Mutating a minibinder against purine nucleoside phosphorylase

The starting design is a helical minibinder of 64 residues that rests its first two helices against purine nucleoside phosphorylase. All structures and outcomes described here are computed, and none has been checked by experiment.

Target sequence: MQYVLISACLLGHPVRYDGRSAPRDHEVLARWRDEGRIVPVCPEVAGGMPIPRPPAEIEPGADAAAVLGGRARVMAVSGEDATVPFVHGAQLALAAARERGIRIAVLKEGSPSCGSGYVYDGSFSGQRQPGVGVTAQLLADAGVRVFSEWQWTEAAACLARLEAGDGL

Starting binder sequence: NKEDESDEFLEILYQQFKLYYNYYSKEQSDDEVAEKYLKNVKKILSEKEYKKLKKLIKEYIKEQ

The predicted pose of the binder on its target:
């Protein structure tokens, strides 16, 4: 049985920076809960950040690869440098994935940790840009397929293909 | 229901604590690691939930 790494906030738990959840009711999620295949992660909490916490963005003109490479920062709106807990949280999420042989993840879209299609541009103005969060980038670098909460069906199709290949 | 959802939330926070502990216990005492993590999540927990999580964390540390 293949396990799936899932952002804890998508499970209805208040782990977001503002202490809210981001639940997505979906048939795939319900099925995977029933099958006991979900491994929940909140990289920011695992990396040592509080709930609630100031919102953070990758600094302007940078990307997650630069953050992971020590060339850029993740900054809180308060002016605090949050780079270390974001990088540590990403590393811990990867370690959790490796422990279970996880090959797919479903992560919260738009997060500076978990975003997979876009992140915010570092201006704290609500402006989006194409990009990935620090955790999403690290997982992808390690060969984990990363989906957002807008892509449950695609994630399920990917998982089914992986399991069919294992059973051949 | 609400108690089952609370226990699920505590289990998730406990799982995140285990990841946190594995990393930070190399640099801090067990008491410091537990205290800092519990402080990080205290605001979103009821007193009953906080006590339950603290017990889970203390038991985990004892087994390490």
């Amino acid at each position: 049985m293949q396990y799936v790494l899932i952002s804890a906030c998508l499970l209805g738990h208040p782990v977001r920076y503002d202490g809210r959840s981001a639940p997505r009711d979906h048939e795939v999620l319900a099925r995977w809960r029933d099958e006991g295949r979900i491994v929940p992660v909140c990289p920011e909490v695992a990396g040592g950040m509080p709930i609630p916490r100031p919102p953070a963005e990758i600094e302007p003109g940078a990307d997650a690869a630069a953050v992971l490479g020590g060339r850029a920062r993740v900054m809180a709106v308060s002016g605090e440098d949050a780079t270390v807990p974001f990088v540590h949280g990403a590393q811990l999420a990867l370690a959790a994935a490796r422990e279970r042989g996880i090959r797919i993840a479903v992560l919260k879209e738009g997060s500076p940790s978990c975003g997979s299609g876009y992140v915010y541009d570092g201006s704290f103005s609500g402006q989006r840009q194409p990009g990935v969060g620090v955790t999403a980038q690290l997982l992808a670098d390690a060969g984990v397929r990363v989906f957002s909460e807008w892509q449950w069906t695609e994630a399920a199709a990917c998982l089914a293909r992986l399991e069919a290949g294992d059973g051949l | 229901n609400k108690e089952d959802e609370s226990d699920e939330f505590l289990e998730i926070l406990y799982q995140q604590f285990k990841l946190y502990y594995n990393y930070y216990s190399k640099e801090q005492s067990d008491d410091e690691v537990a205290e800092k993590y519990l402080k990080n999540v205290k605001k979103i927990l009821s007193e009953k939930e906080y006590k339950k999580l603290k017990k889970l964390i203390k038991e985990y540390i004892k087994e390490q």

The binder's first helix runs from the target's His13 loop, past the strand bearing Pro40 and Val41, to the helix bearing His88, Leu92 and Ala96. Its second helix lies along the target loop from Gly48 to Pro52. Each design is made from, and compared with, the best so far, called the template.

The first design puts threonine in place of Phe9, which lies against target His13 and Pro14. For binding to the target, the mutation is predicted to be detrimental. Threonine hydrogen bonds to His13 and still touches Pro14, but binder Glu8 stops packing against His13. The new bond probably cannot repay the lost packing, and Phe9 stays.

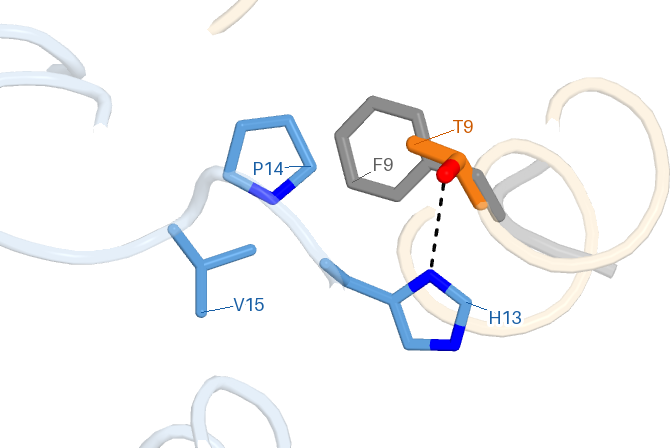
Threonine (orange) in place of Phe9 (gray), with target His13, Pro14 and Val15 in blue. These views use one predicted model apiece and draw its polar contacts as dashes; the discussion ignores those that don't recur across predictions.

On the second helix, phenylalanine goes in place of Ile44, which touches target Ile51. In the prediction, this appears to impair binding severely. No reliable bound arrangement emerges, so the contacts are unknown, but the ring may be too bulky to fit beside the target loop.

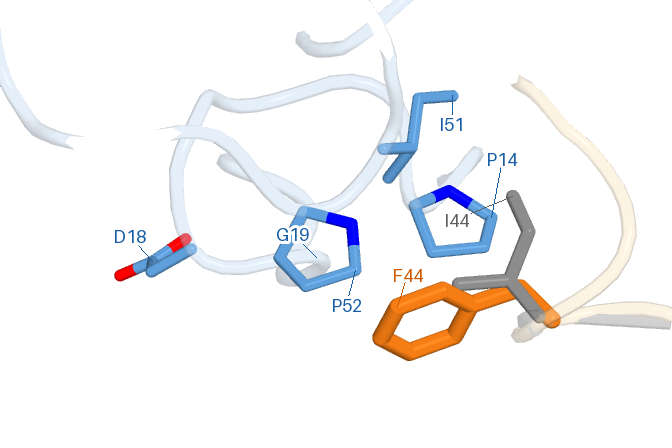
Phenylalanine in place of Ile44, near target Pro14, Ile51 and Pro52.

The next design has alanine in place of Ile44, again opposite target Ile51. Carrying this mutation, the binder is improved in predicted binding over the template. Alanine still reaches Ile51, and binder Glu8 gains a hydrogen bond to target His13. A methyl group seems sufficient here and may let the helices settle more comfortably. This design becomes the template.

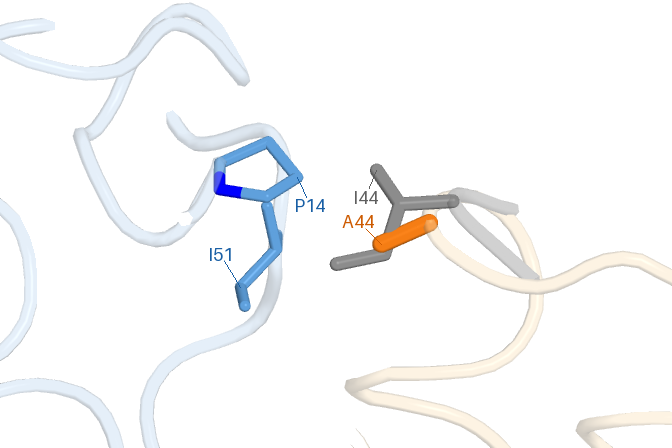
Alanine in place of Ile44, near target Pro14 and Ile51.

Glutamate in place of Lys43 reverses the charge of a side chain resting on target Pro52. As far as predicted binding goes, the mutation is about neutral, and it is not kept. Glutamate touches the same proline, which suggests that the contact uses the methylene groups common to both residues, whatever their charge.

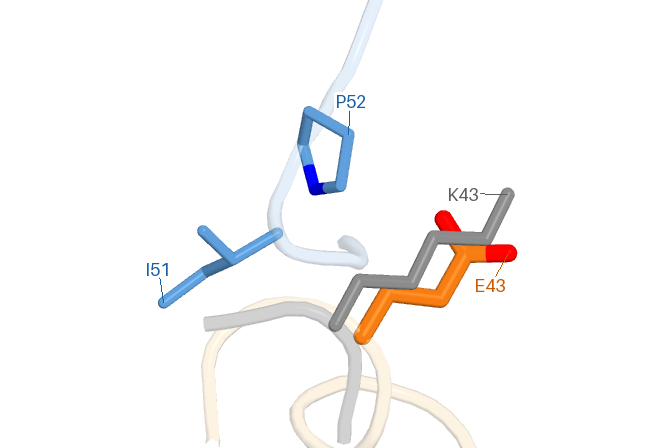
Glutamate in place of Lys43, beside target Ile51 and Pro52.

Three mutations come together: lysine in place of Glu8, leucine in place of Phe9 and glutamine in place of Leu13. Glu8 contacts target His13 and forms a salt bridge with target Arg33, Phe9 covers target His13 and Pro14, and Leu13 only grazes target Val15, Val45 and Ile51. In the model, the combination renders the binder far less sticky toward the target. Lys8 finds no lasting partner, although Leu9 and Gln13 both engage His13. Binder Gln16 and Tyr20 lose target Ala46, and binder Leu19 loses target Ala96. The helix may have shifted, but no single mutation can be blamed.

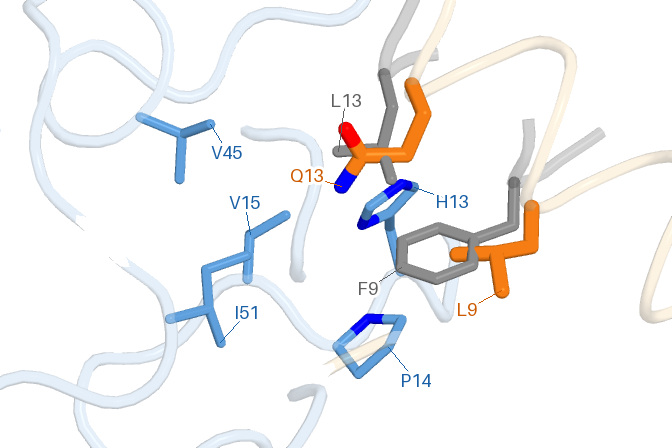
Leucine in place of Phe9 and glutamine in place of Leu13, near target His13, Pro14, Val15, Val45 and Ile51.

Another design combines isoleucine in place of Phe9, phenylalanine in place of Gln16 and tryptophan in place of Tyr20. Phe9 meets the target's His13 loop, Gln16 hydrogen bonds to the target backbone at Pro40 and Cys42, and Tyr20 lies on target Ala46 and Gly48. Benchmarked against the template, this variant ranks far lower for predicted binding. It cannot be placed on the target with confidence. Lost hydrogen bonds and added bulk are both plausible causes.

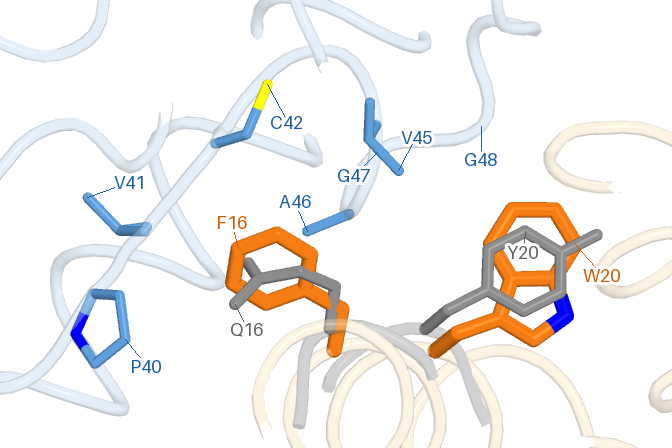
Phenylalanine in place of Gln16 and tryptophan in place of Tyr20, near target Pro40 to Cys42 and Val45 to Gly48.

Isoleucine in place of Lys43 presents a branched hydrocarbon to target Pro52, the lysine's partner. For binding to the target, the change is computed to be detrimental. The proline contact survives, but binder Gln15 loses target Pro40. Since glutamate is tolerated, the position may prefer a flexible, polar side chain, though the local contacts do not explain the decline.

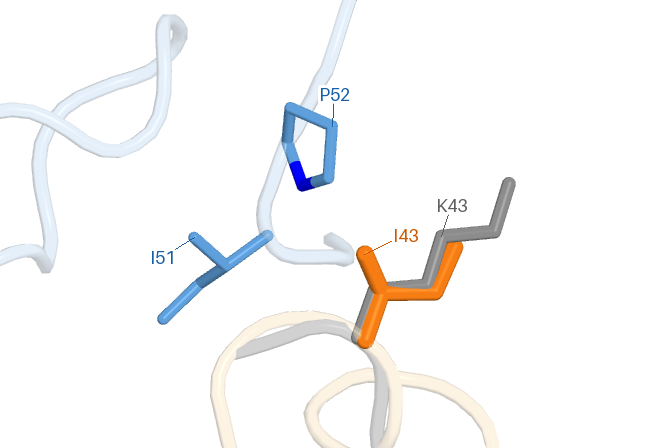
Isoleucine in place of Lys43, beside target Ile51 and Pro52.

Glutamine in place of Asn40 lengthens an amide side chain by one carbon. Asn40 hydrogen bonds to the backbone of target Gly48, nestles against Met49 and Pro50, and pairs its own backbone with that of target Ile51. The mutation appears to impair modelled binding. Glutamine keeps the backbone pairing, but its side chain bonds to the target backbone at Val45 and Met49 instead, and binder Gln15 loses target Pro40. The longer reach probably suits this loop less well.

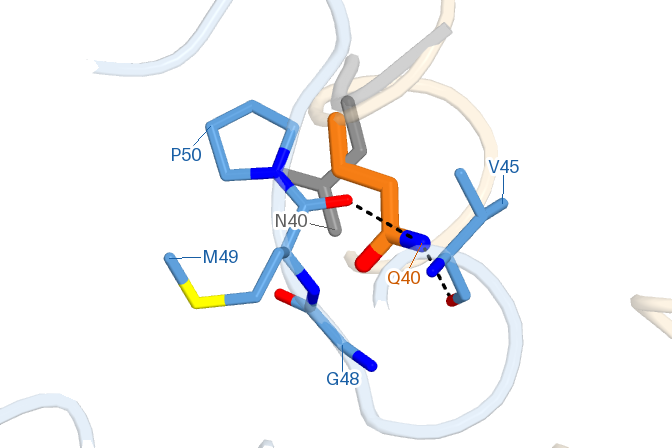
Glutamine in place of Asn40, with target Val45, Gly48, Met49 and Pro50.

Tyrosine in place of Asn40 exchanges the amide bonded to target Gly48 for an aromatic ring. Carrying tyrosine, the binder is predicted to be greatly impaired relative to the template. The model finds no dependable placement, perhaps because so long a side chain cannot reproduce asparagine's close hydrogen bond.

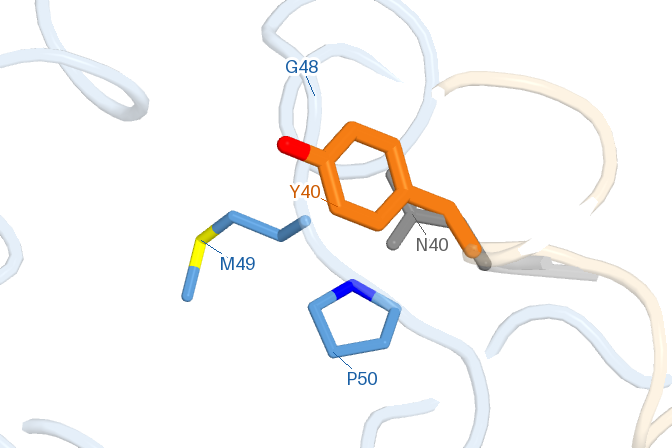
Tyrosine in place of Asn40, with target Gly48, Met49 and Pro50.

Isoleucine in place of Asn40 offers the same target loop a nonpolar residue nearer the original size. As far as binding the target goes, this is predicted to be strongly detrimental. Again the bound structure is uncertain. Isoleucine's side chain cannot hydrogen bond, so it may leave the target backbone covered but unpartnered. Asn40 stays.

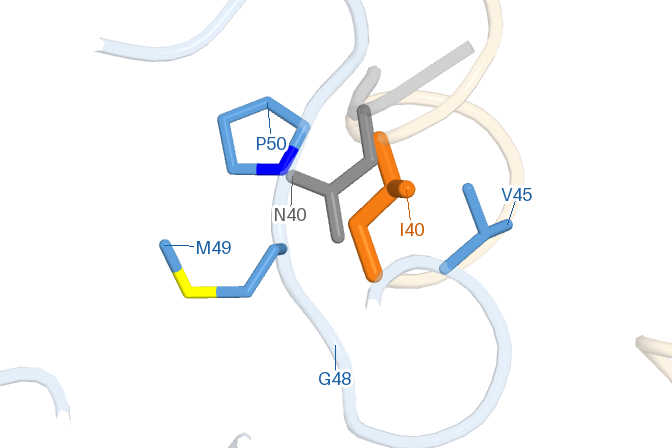
Isoleucine in place of Asn40, with target Val45, Gly48, Met49 and Pro50.

Back on the first helix, phenylalanine goes in place of Ile12, which touches target Leu11, His13 and Pro40. In the model, this renders the binder stickier toward the target. The ring keeps His13 and Pro40, gives up Leu11, and reaches target Ala8, Val41 and Cys42. Binder Phe9 also gains target Val15, while binder Glu8 loses its hold on target His13 and Arg33. Broader nonpolar packing apparently outweighs those losses. The template now carries Phe12 and Ala44.

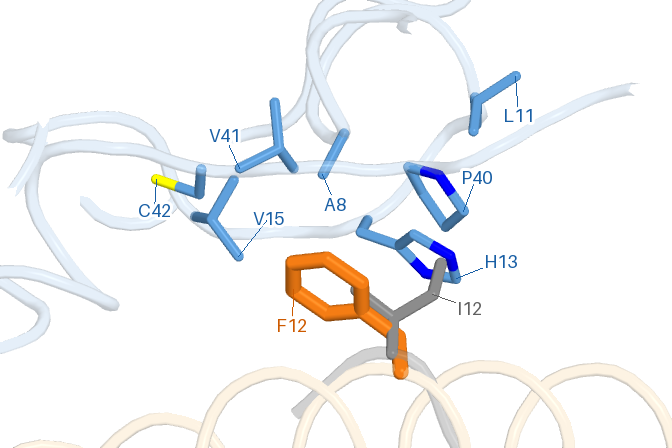
Phenylalanine in place of Ile12, among target Ala8, Leu11, His13, Pro40, Val41 and Cys42.

The next design has asparagine in place of Phe9, glutamine in place of Tyr20 and serine in place of Tyr23. On the target, these rings respectively contact His13 to Val15, Gly48, and the helical face of His88, Gln91 and Leu92. Against the template, the variant ranks lower for computed binding. Each new residue hydrogen bonds to the target: Asn9 to His13, Gln20 to the Val45 and Ala46 backbone, and Ser23 to His88. Yet packing shrinks, and binder Tyr24 loses target Gly47 and His88. Together, the polar contacts seem a poor trade for the rings.

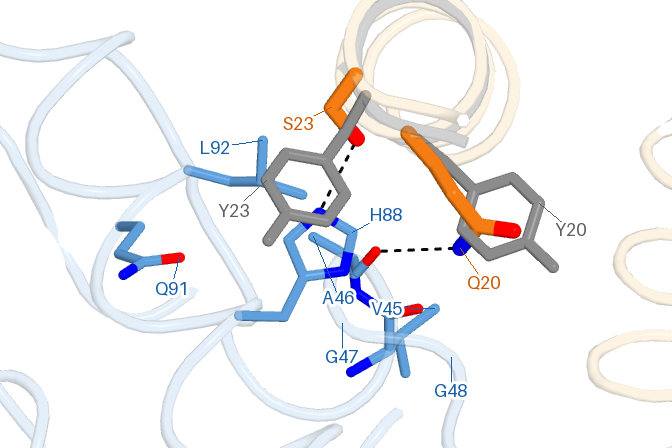
Glutamine in place of Tyr20 and serine in place of Tyr23, near target Val45 to Gly48, His88, Gln91 and Leu92.

Tyrosine in place of Gln16 alters the residue that touches target Val41 and bonds to the backbone on either side of it. For binding to the target, the mutation is predicted to be highly detrimental. No trustworthy complex results, as with the earlier design containing Phe16. A ring probably cannot fit where the slender amide meets the target backbone.

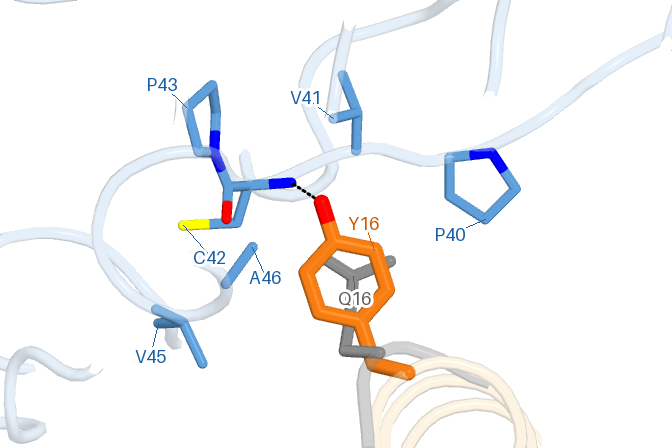
Tyrosine in place of Gln16, near target Pro40, Val41, Cys42 and Ala46.

Phenylalanine in place of Tyr24 removes the hydroxyl from a residue that lies on target Gly47 and hydrogen bonds to its backbone and to target His88. This appears to have essentially no effect on predicted binding. The ring still covers Gly47, while the hydrogen bonds vanish. They may be worth little more than the bonds the same groups would make with water. The template keeps Tyr24.

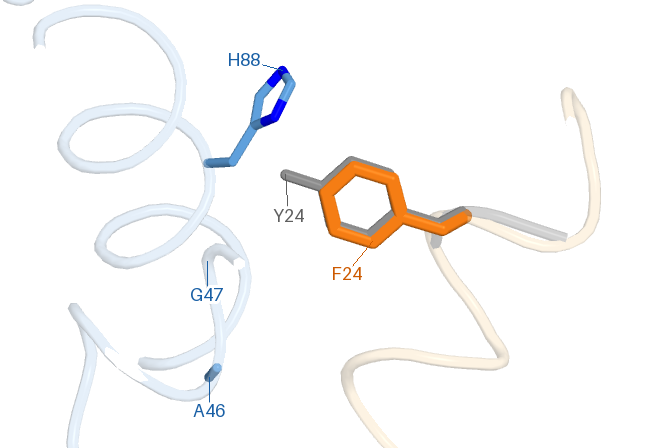
Phenylalanine in place of Tyr24, near target Ala46, Gly47 and His88.

Lysine in place of Glu8 now accompanies aspartate in place of Glu11 and leucine in place of Tyr23. In this template Glu8 only brushes target His13, Glu11 has no stable target partner, and Tyr23 bonds to target His88 and Gln91 while lying against His88 and Leu92. Carrying all three mutations, the binder is improved in predicted binding. Leu23 keeps the packing without the hydrogen bonds, binder Leu19 gains target Leu92, and Lys8 and Asp11 remain peripheral. A better nonpolar fit around Leu92 is a plausible reason, though no mutation is isolated. All three enter the template.

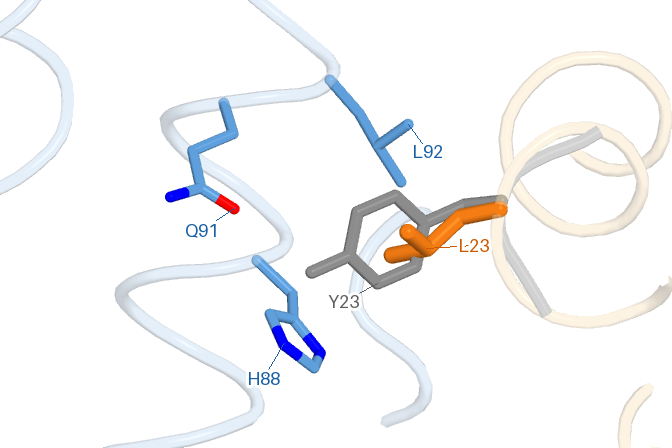
Leucine in place of Tyr23, facing target His88, Gln91 and Leu92.

Tyrosine in place of Asn40 recurs on this new template, where asparagine still bonds to the backbone of target Gly48. As far as predicted binding goes, the mutation is severely detrimental. This time a structure is available: tyrosine lies along target Gly48 to Pro50 and retains the backbone pairing with Ile51, but the Gly48 bond is gone. Binder Leu19 also parts from target Leu92 and Ala96, suggesting that a poor fit here disturbs distant contacts.

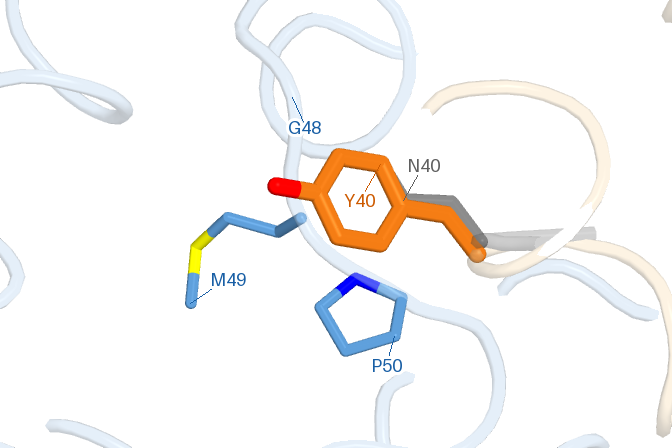
Tyrosine in place of Asn40, beside target Gly48, Met49 and Pro50.

Valine in place of Leu19 shortens a side chain that spans target Leu92 and Ala96. In the model, this renders the binder much less sticky toward the target. Valine reaches only Leu92. Leucine's length seems necessary to fill this patch, and valine's weaker preference for helices may add to the cost.

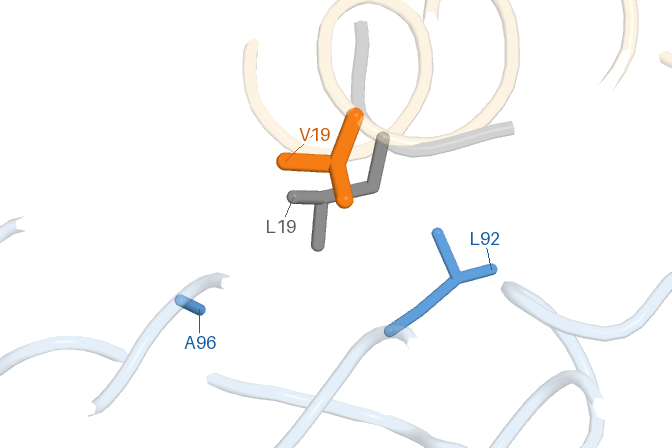
Valine in place of Leu19, facing target Leu92 and Ala96.

Another design puts methionine in place of Glu27, valine in place of Ala34 and glutamate in place of Lys54. None of the original residues consistently touches the target. Benchmarked against the template, the variant ranks about equally for predicted binding. Met27 just grazes target His88, the other two make no lasting contact, and binder Tyr20 gains target Gly47. The changes probably lie too far from the main interface to matter, and they are not kept.

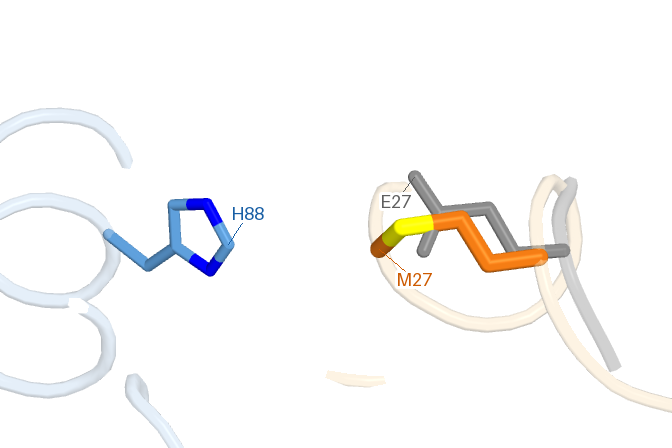
Methionine in place of Glu27, near target His88.

The best design overall carries lysine in place of Glu8, aspartate in place of Glu11, phenylalanine in place of Ile12, leucine in place of Tyr23 and alanine in place of Ile44. It is predicted to bind far better than the starting design, and its interface is modelled with confidence.

Final binder sequence: NKEDESDKFLDFLYQQFKLYYNLYSKEQSDDEVAEKYLKNVKKALSEKEYKKLKKLIKEYIKEQ

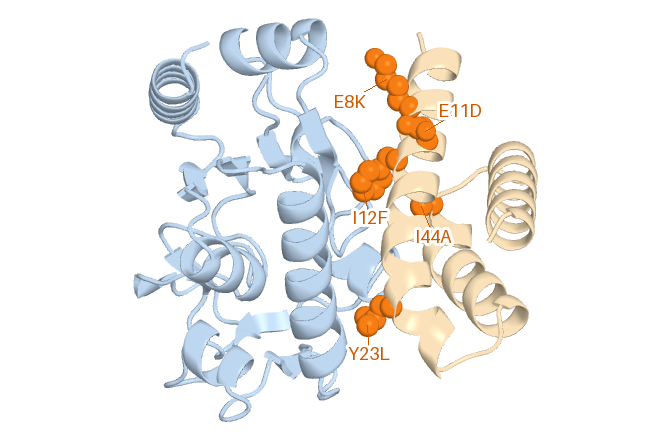
The final complex, with the target pale blue, the binder pale orange and side chains that differ from the start as orange spheres.

Against this target, the predictions favor nonpolar packing along the binder's first helix: Phe9 on the target's His13 loop, Phe12 between that loop and the target's Pro40 strand, and Leu19 spanning target Leu92 and Ala96. Binder Leu23 and Tyr20 fit this pattern, although both positions are tested only in combinations. A ring at binder position 24 serves with or without its hydroxyl. The predictions also favor two amides that bond to the target backbone, binder Gln16 near Cys42 and binder Asn40 at Gly48, where even one extra carbon is costly. Further along the second helix, they favor a small residue at position 44 and a flexible one of either charge at position 43.

The changes to avoid in the binder, on this computed evidence, are aromatic rings at positions 16, 40 and 44, isoleucine at 40 or 43, valine at 19 and a small polar residue at 9. New hydrogen bonds are not expected to help when they come at the expense of good packing.